# Shaping a nanobody against ribosome-binding factor A

How does a binder grip a surface made mostly of loops? This site on bacterial ribosome-binding factor A mixes exposed backbone with nonpolar and charged side chains. A binder has to cover the nonpolar groups while replacing the hydrogen bonds that the backbone would otherwise make with water.

Target sequence: MSRQDKVAEAIRQEVSIIIHDKLKDPRVGFVTITNVEITHDLRFAKIFFSVLGNEEAYTKTKLALDSSLGFIRKLTAQRLNLRFAPEIAFYEDRSSEYSVRIEEILNQIKEHNEQDEPKKSRRSDKKT

Starting nanobody: EVQLVESGGGLVQAGGSLRLSCVASGITIKGKRMAWYRQPPGNERDWVATIVGGETAYADSVKGRFTVSRDNAKNTLYLQMNSLEPEDTATYYCWDNRNEIWGQGTLVTVSS

Computed backbone of the complex, before any changes:
């Protein structure tokens, strides 16, 4: 796995957390970060996202994410200890089949895990 | 375990009102990003409304008619739906963005 690939995957994970935990703009819908492409010099990252819902959900989410670019960029670089914060841009991924398919797979995994492993031990991922 | 349970759906005449409830257990919803989505028959889920902290946002098709709110003491999210139209017919879902979970849904049918 190349350095580019490791950084792209780390950005994908961290941006998803920042959007869920740190953004307080109600225009941000249910966002999934589907892919991150970063340049070889690690200066520019394209962040692809999908939103559950229609065209309006995408439009309002895009506006909110764009208005928060500076915040997301800085916090991502800090959390990943990057020497230089890459410039970022958000791009819509309108693959509704991808979003539905992922939800179906996750539900199937939950059902199988609950049958094989009692649920109580799976929810102990808290930090306390 | 975390659960969201929607209720309050039913059959209503056009122009009528309904109040949907979503009772959360296993999580505290105070301050958190919560949303309502709806799935019209044969269609994908559409975003309806979001609340986070004291801020709200609405889909244009429901703005002025629907109000999202919450009661922190009851750990319950509400959707007040006024001036209902046949196009509002859908199964309505509560969504907790942080835990990425859906409720089971409550069916709203608006007759002409």
């Amino acid at each position: 796995m190349s350095r580019q690939d490791k950084v792209a995957e780390a950005i994908r994970q961290e941006v998803s957390i920042i959007i869920h935990d740190k953004l307080k703009d109600p225009r941000v819908g249910f966002v999934t970060i589907t892919n991150v492409e970063i340049t070889h010099d690690l200066r520019f990252a394209k962040i692809f996202f999908s939103v559950l819902g229609n065209e309006e959900a995408y439009t309002k989410t895009k506006l909110a994410l764009d208005s928060s670019l500076g915040f997301i960029r800085k916090l991502t670089a800090q959390r990943l200890n990057l020497r230089f914060a890459p410039e970022i841009a958000f791009y819509e991924d309108r693959s509704s089949e991808y979003s539905v398919r992922i939800e179906e797979i996750l539900n199937q995994i939950k059902e199988h895990n609950e049958q094989d492993e009692p649920k109580k031990s799976r929810r102990s991922d808290k930090k306390t | 375990e975390v659960q969201l349970v929607e209720s309050g759906g039913g059959l209503v005449q056009a122009g009528g009102s309904l109040r949907l409830s979503c009772v959360a257990s296993g999580i505290t919803i105070k301050g958190k990003r919560m949303a309502w989505y709806r799935q019209p028959p044969g269609n994908e889920r559409d975003w309806v409304a979001t609340i986070v902290g004291g801020e709200t946002a609405y889909a244009d098709s429901v703005k002025g008619r629907f109000t999202v709110s919450r009661d922190n003491a009851k750990n319950t999210l509400y959707l007040q739906m006024n001036s209902l139209e046949p196009e509002d017919t859908a199964t309505y879902y509560c969504w907790d963005n942080r835990n990425e979970i859906w409720g089971q849904g409550t069916l709203v049918t608006v007759s002409s």

All structures and outcomes here are predicted by a model, and none has been measured. Residues are numbered sequentially along each chain, without an antibody numbering scheme.

In the starting design, the binder's variable loops CDR1 and CDR2 meet the target loop from L23 to V28, while CDR3 reaches target D21 and F30. The binder's framework lies against target L52, N54, E56 and K60. Each variant is made from and compared with the reference, the best design so far, which at first is the starting design.

## CDR1, CDR2 and the target's proline loop

What happens with R33→N + Y58→F, in CDR1 and CDR2?

Result: The variant ranks worse. In the reference, binder R33 hydrogen-bonds to the backbone of target L23, D25 and V28, while binder Y58 only grazes target E56 and K60. The variant cannot be placed reliably. Asparagine may be too short to replace arginine's bonds, though neither change is isolated.

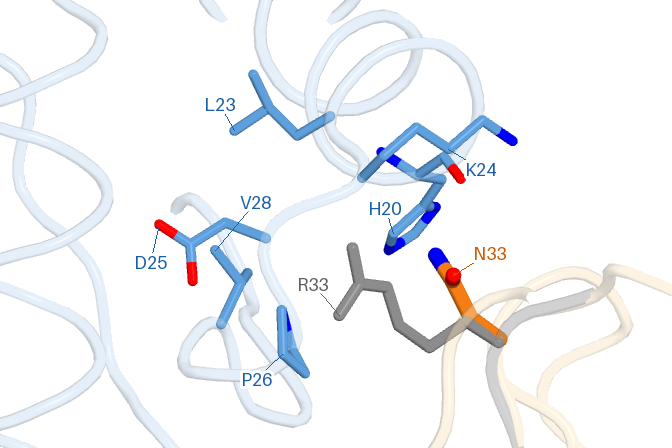
R33→N near target L23, D25 and V28, with the old side chain gray, the new one orange and target residues blue. The close-ups each come from a single predicted structure, whose polar contacts are dashed; the text goes by what most predictions agree on, which may be fewer bonds.

How does T50→E + E55→P + R98→D fare, across CDR2 and CDR3?

Result: Predicted binding is greatly reduced. Binder T50 and E55 originally rest against target P26, and binder R98 forms a salt bridge with target D21. No dependable pose emerges afterward. Charge repulsion or a CDR2 distorted by proline could contribute, but the effects cannot be separated.

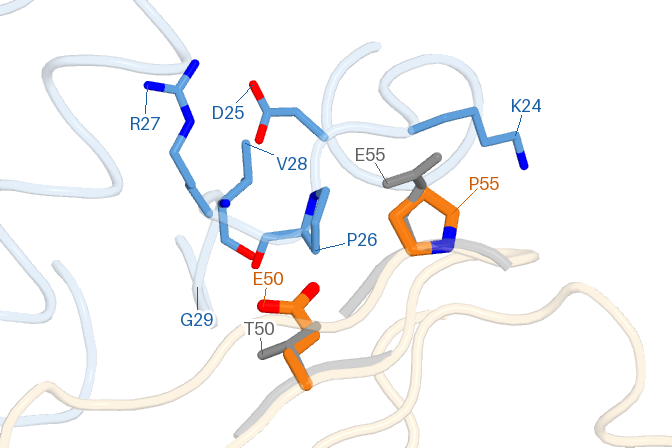
T50→E + E55→P beside the target loop from K24 to G29.

What does E55→M do alone in CDR2?

Result: It ranks far worse. Binder E55 lies against target P26, and with methionine the binding position becomes uncertain. Methionine would seem a reasonable partner for a proline ring, so this contact does not explain the loss.

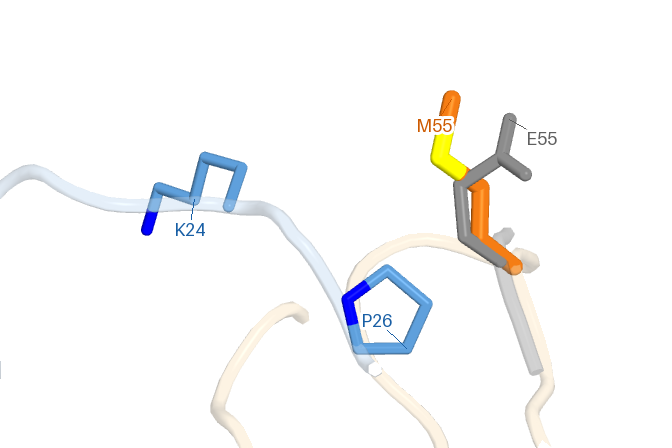
E55→M near target K24 and P26.

And T50→N, also in CDR2?

Result: Predicted binding is improved, and this variant becomes the reference. Where threonine simply touches target P26, asparagine hydrogen-bonds to the backbone of target P26 and V28. Its amide can both donate and accept hydrogen bonds, which probably suits this exposed loop. The binder shifts, and its D46 loses contact with target N54.

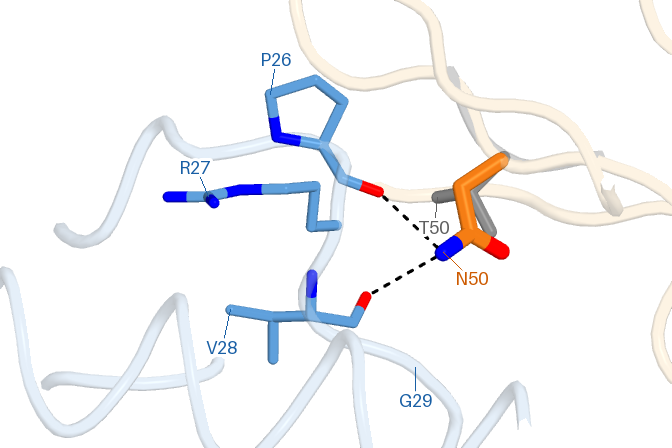
T50→N beside target P26, R27, V28 and G29.

What follows from V52→A + T56→L in CDR2, together with E100→S in CDR3?

Result: By the model, the variant is less likely to bind. Binder position 52 still contacts target K24 and P26, and position 56 still skims P26. Binder E100 has no stable partner in this reference, and serine only brushes target H20. Alanine may cover the loop less fully than valine, but the contacts show no clear cause.

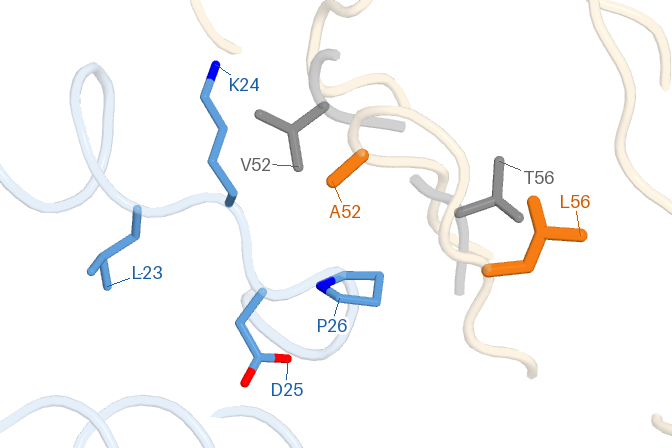
V52→A + T56→L near target L23, K24, D25 and P26.

What about N50→F + A59→T + R98→F, in CDR2 and CDR3?

Result: These changes are expected to reduce affinity sharply. Phenylalanine side chains can reproduce neither the bonds from binder N50 to target P26 and V28 nor the salt bridge from binder R98 to target D21. Binder A59 has only glancing contact with target E56 and K60. The new pose is unreliable, so blaming the lost polar bonds is an inference.

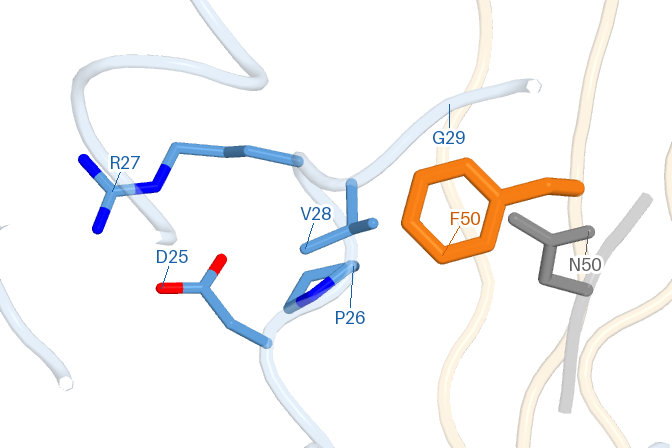
N50→F beside the target loop from D25 to G29.

## Around the loop and its neighboring helices

How does A57→V + E100→S, in CDR2 and CDR3, compare?

Result: It ranks better, and both changes join N50 in the reference. Binder V57 keeps alanine's contacts with target P26 and R27 and also reaches target K60. Binder position 100 has no lasting contact before or after. As the pose adjusts, binder D46 and N97 gain hydrogen bonds to the backbone of target N54 and H20 respectively, while binder D60 loses its salt bridge to target K60. Valine's extra bulk may help, but either change could be responsible.

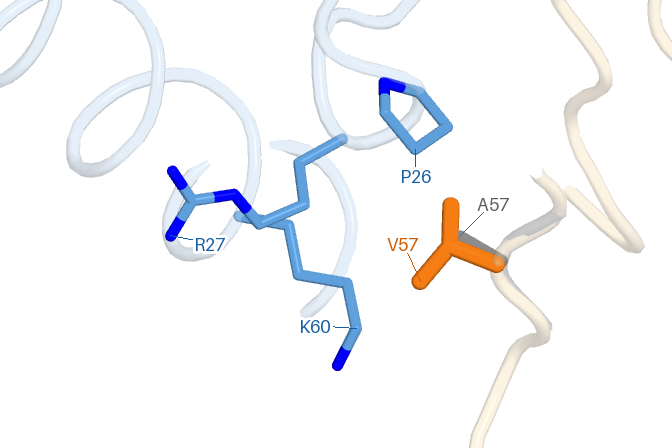
A57→V near target P26, R27 and K60.

What is the effect of R33→K in CDR1?

Result: Predicted binding falls steeply. Arginine bonds to the backbone of target L23, D25 and V28 and leans on V28, whereas lysine merely grazes V28. The binder moves, bringing its E44 against target R101. Since both side chains are positive, what probably matters is arginine's flat guanidinium group, which can donate hydrogen bonds across a wider span.

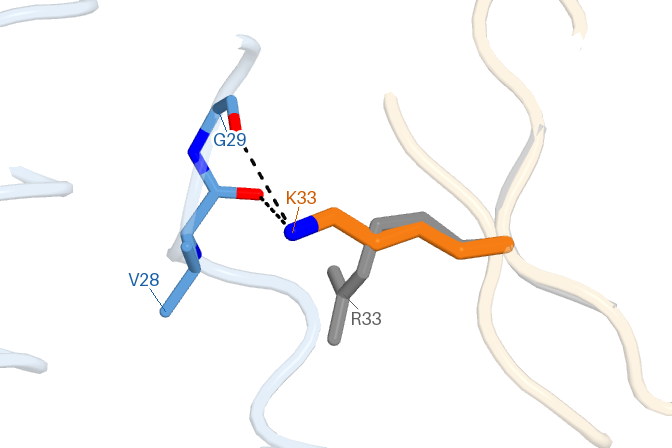
R33→K near target V28 and G29.

Where does Y58→M, in CDR2, rank?

Result: It ranks about the same and is not carried forward. Both side chains make only faint contact with target E56 and K60, which may explain the tolerance. Binder D60 regains its salt bridge to target K60 without evident benefit.

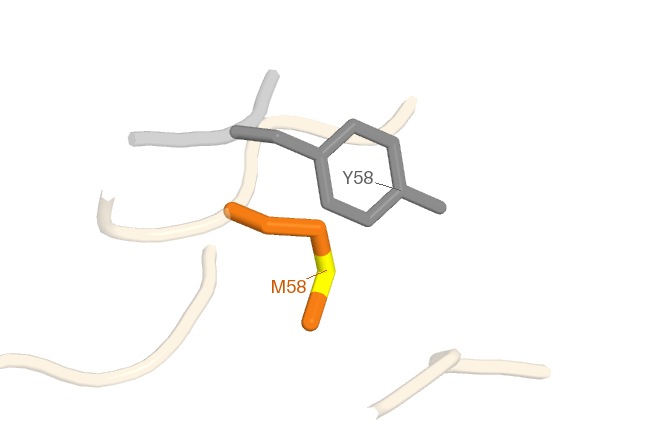
Y58→M, with no target residue close enough to be drawn.

What comes of N50→D + I101→M, in CDR2 and CDR3?

Result: The model finds this variant much less likely to bind. The bonds from binder N50 to target P26 and V28 disappear, and the binder adopts a different pose with D50 against target F71. Binder position 101 has no consistent contact either way. Aspartate resembles asparagine in shape but is charged and lacks its donor group, a plausible cause that this pair does not isolate.

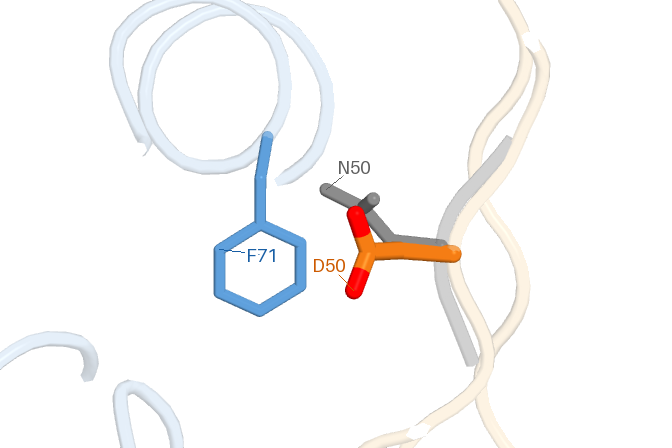
N50→D with target F71.

How does CDR2 respond to N50→V + T56→L + Y58→S?

Result: The variant ranks far worse. Valine has no polar side-chain group to continue the bonds from binder N50 to the target backbone. Binder T56 only brushes target P26 in the reference, as binder Y58 does target E56 and K60. Position 50 is therefore the likeliest cause, but there is no trustworthy new pose to check.

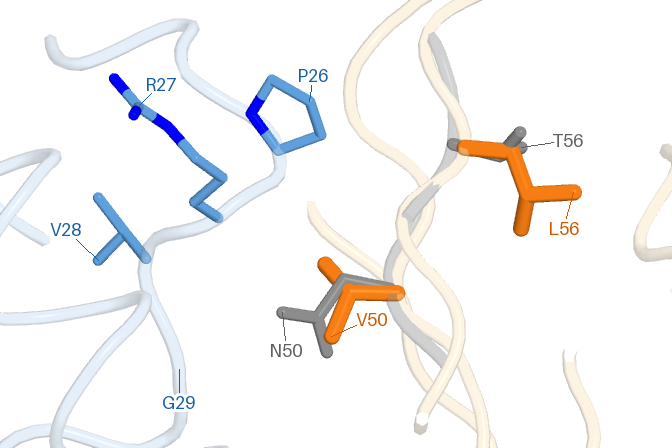
N50→V + T56→L near target P26, R27, V28 and G29.

## CDR3 and the other binding loops

What happens with R33→T + E55→S + R98→H, one change in each CDR?

Result: A large loss of affinity is expected. The changes replace the binder side chains that bond to the target's loop backbone, rest on its P26 and pair with its D21, and the model cannot settle on a pose. The loss agrees with the single changes at binder positions 33 and 55, although each share here is unknown.

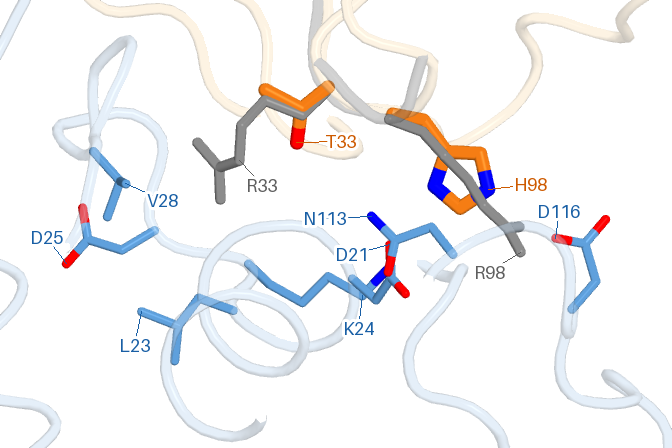
R33→T + R98→H with target residues including D21, L23, D25 and V28.

What does the charge reversal R98→E do in CDR3?

Result: Predicted binding is essentially unchanged, and the reference keeps R98. The salt bridge to target D21 gives way to a light touch on target H20. In the shifted pose, binder R33 stops leaning on target V28, and binder Y37 loses its hydrogen bond to target L52. The salt bridge apparently adds little, perhaps because water competes for it.

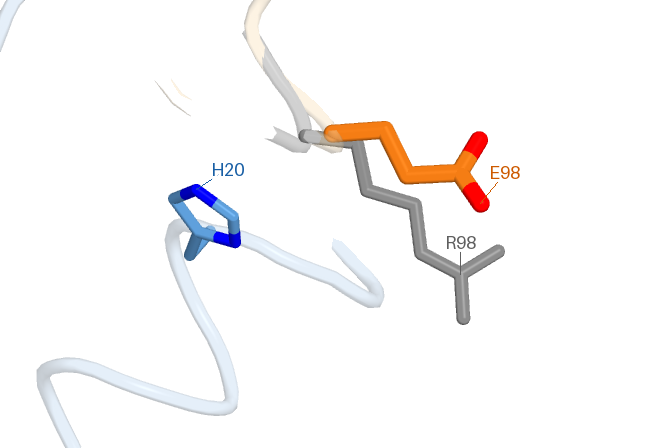
R98→E near target H20.

How does V57→A + Y58→M + N97→I fare, across CDR2 and CDR3?

Result: Predicted binding is improved, and all three changes enter the reference. Binder I97 gives up asparagine's hydrogen bond to the backbone of target H20 but lies against both H20 and F30. Binder A57 keeps target P26 and R27 while losing K60, and binder position 58 stays peripheral.

The pose shifts so that binder R33 and A35 also meet target F30, and binder W47 gains a backbone hydrogen bond to target N54. Meanwhile binder D46 loses its bond to N54, R98 its salt bridge and W102 its contact with F30. A snugger nonpolar pocket around the target's phenyl ring may explain the gain, though I97 is not tested alone.

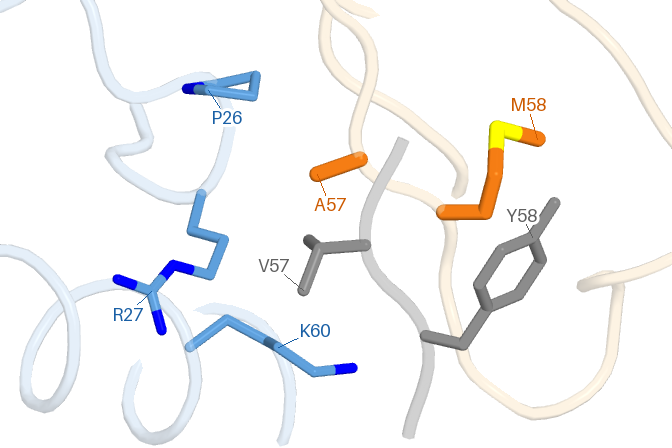
V57→A + Y58→M near target P26, R27 and K60.

What about N50→S + D96→Y, in CDR2 and CDR3?

Result: This pair ranks far worse. Serine touches target P26 and keeps a bond to its backbone, but loses the bond to V28. Binder D96 skims target F30, whereas tyrosine finds no stable partner. Binder R33, A35 and Y37 stop pressing on F30, although Y37 now bonds to its backbone, binder S100 touches it and binder W95 meets target G29. Serine's shorter reach and the rearranged pocket could both matter.

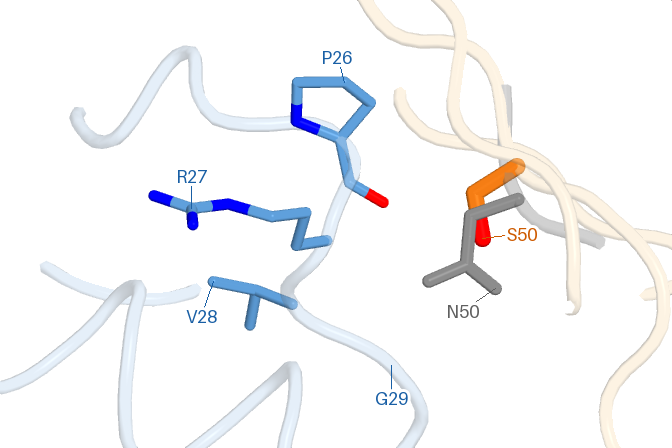
N50→S beside target P26, R27, V28 and G29.

What does S100→G do in CDR3?

Result: By the model, binding becomes much less likely. Neither residue holds a steady contact with the target, yet the pose shifts and binder R33, A35 and Y37 lose their packing against target F30. The effect seems indirect, perhaps because glycine makes CDR3 more flexible.

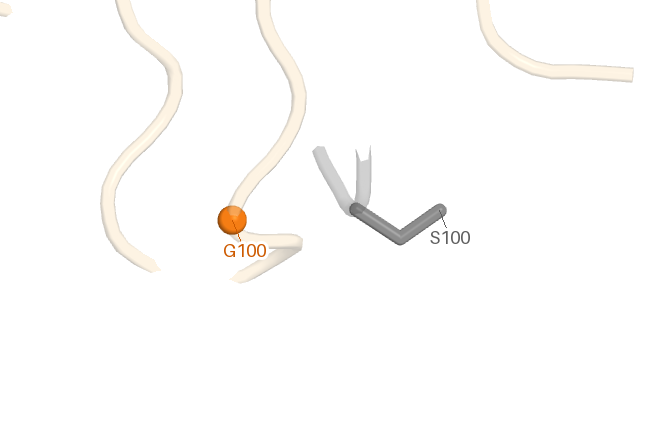
S100→G, with no target residue close enough to be drawn.

## The whole interface

The best design is the reference produced by V57→A + Y58→M + N97→I. It differs from the start by T50→N + Y58→M + N97→I + E100→S, ranks far better than the start and has a confidently predicted interface.

Final sequence: EVQLVESGGGLVQAGGSLRLSCVASGITIKGKRMAWYRQPPGNERDWVANIVGGETAMADSVKGRFTVSRDNAKNTLYLQMNSLEPEDTATYYCWDIRNSIWGQGTLVTVSS

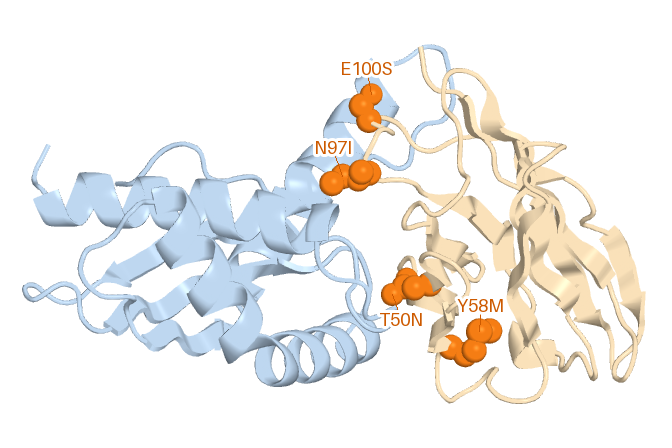
The final complex, with the target pale blue, the binder pale orange and side chains that differ from the start as orange spheres.

What does this target want from a binder? The predictions favor side chains that make several hydrogen bonds to its loop backbone: arginine at binder position 33 for target L23, D25 and V28, and asparagine at 50 for target P26 and V28. Single changes support both. They also favor keeping binder E55 beside target P26 and, less certainly, V52.

Around target F30, the favored design places binder A35, Y37, W95 and I97, a largely nonpolar set. Its framework aromatics Y37 and W102 cover target L52, and its W47 lies along the helix bearing target K60, though none of these aromatics is varied.

Binder position 58 tolerates methionine, and 98 tolerates a reversed charge. The predictions argue against lysine at 33, methionine at 55 and glycine at 100, and every variant that replaces N50 ranks far worse, always alongside other changes.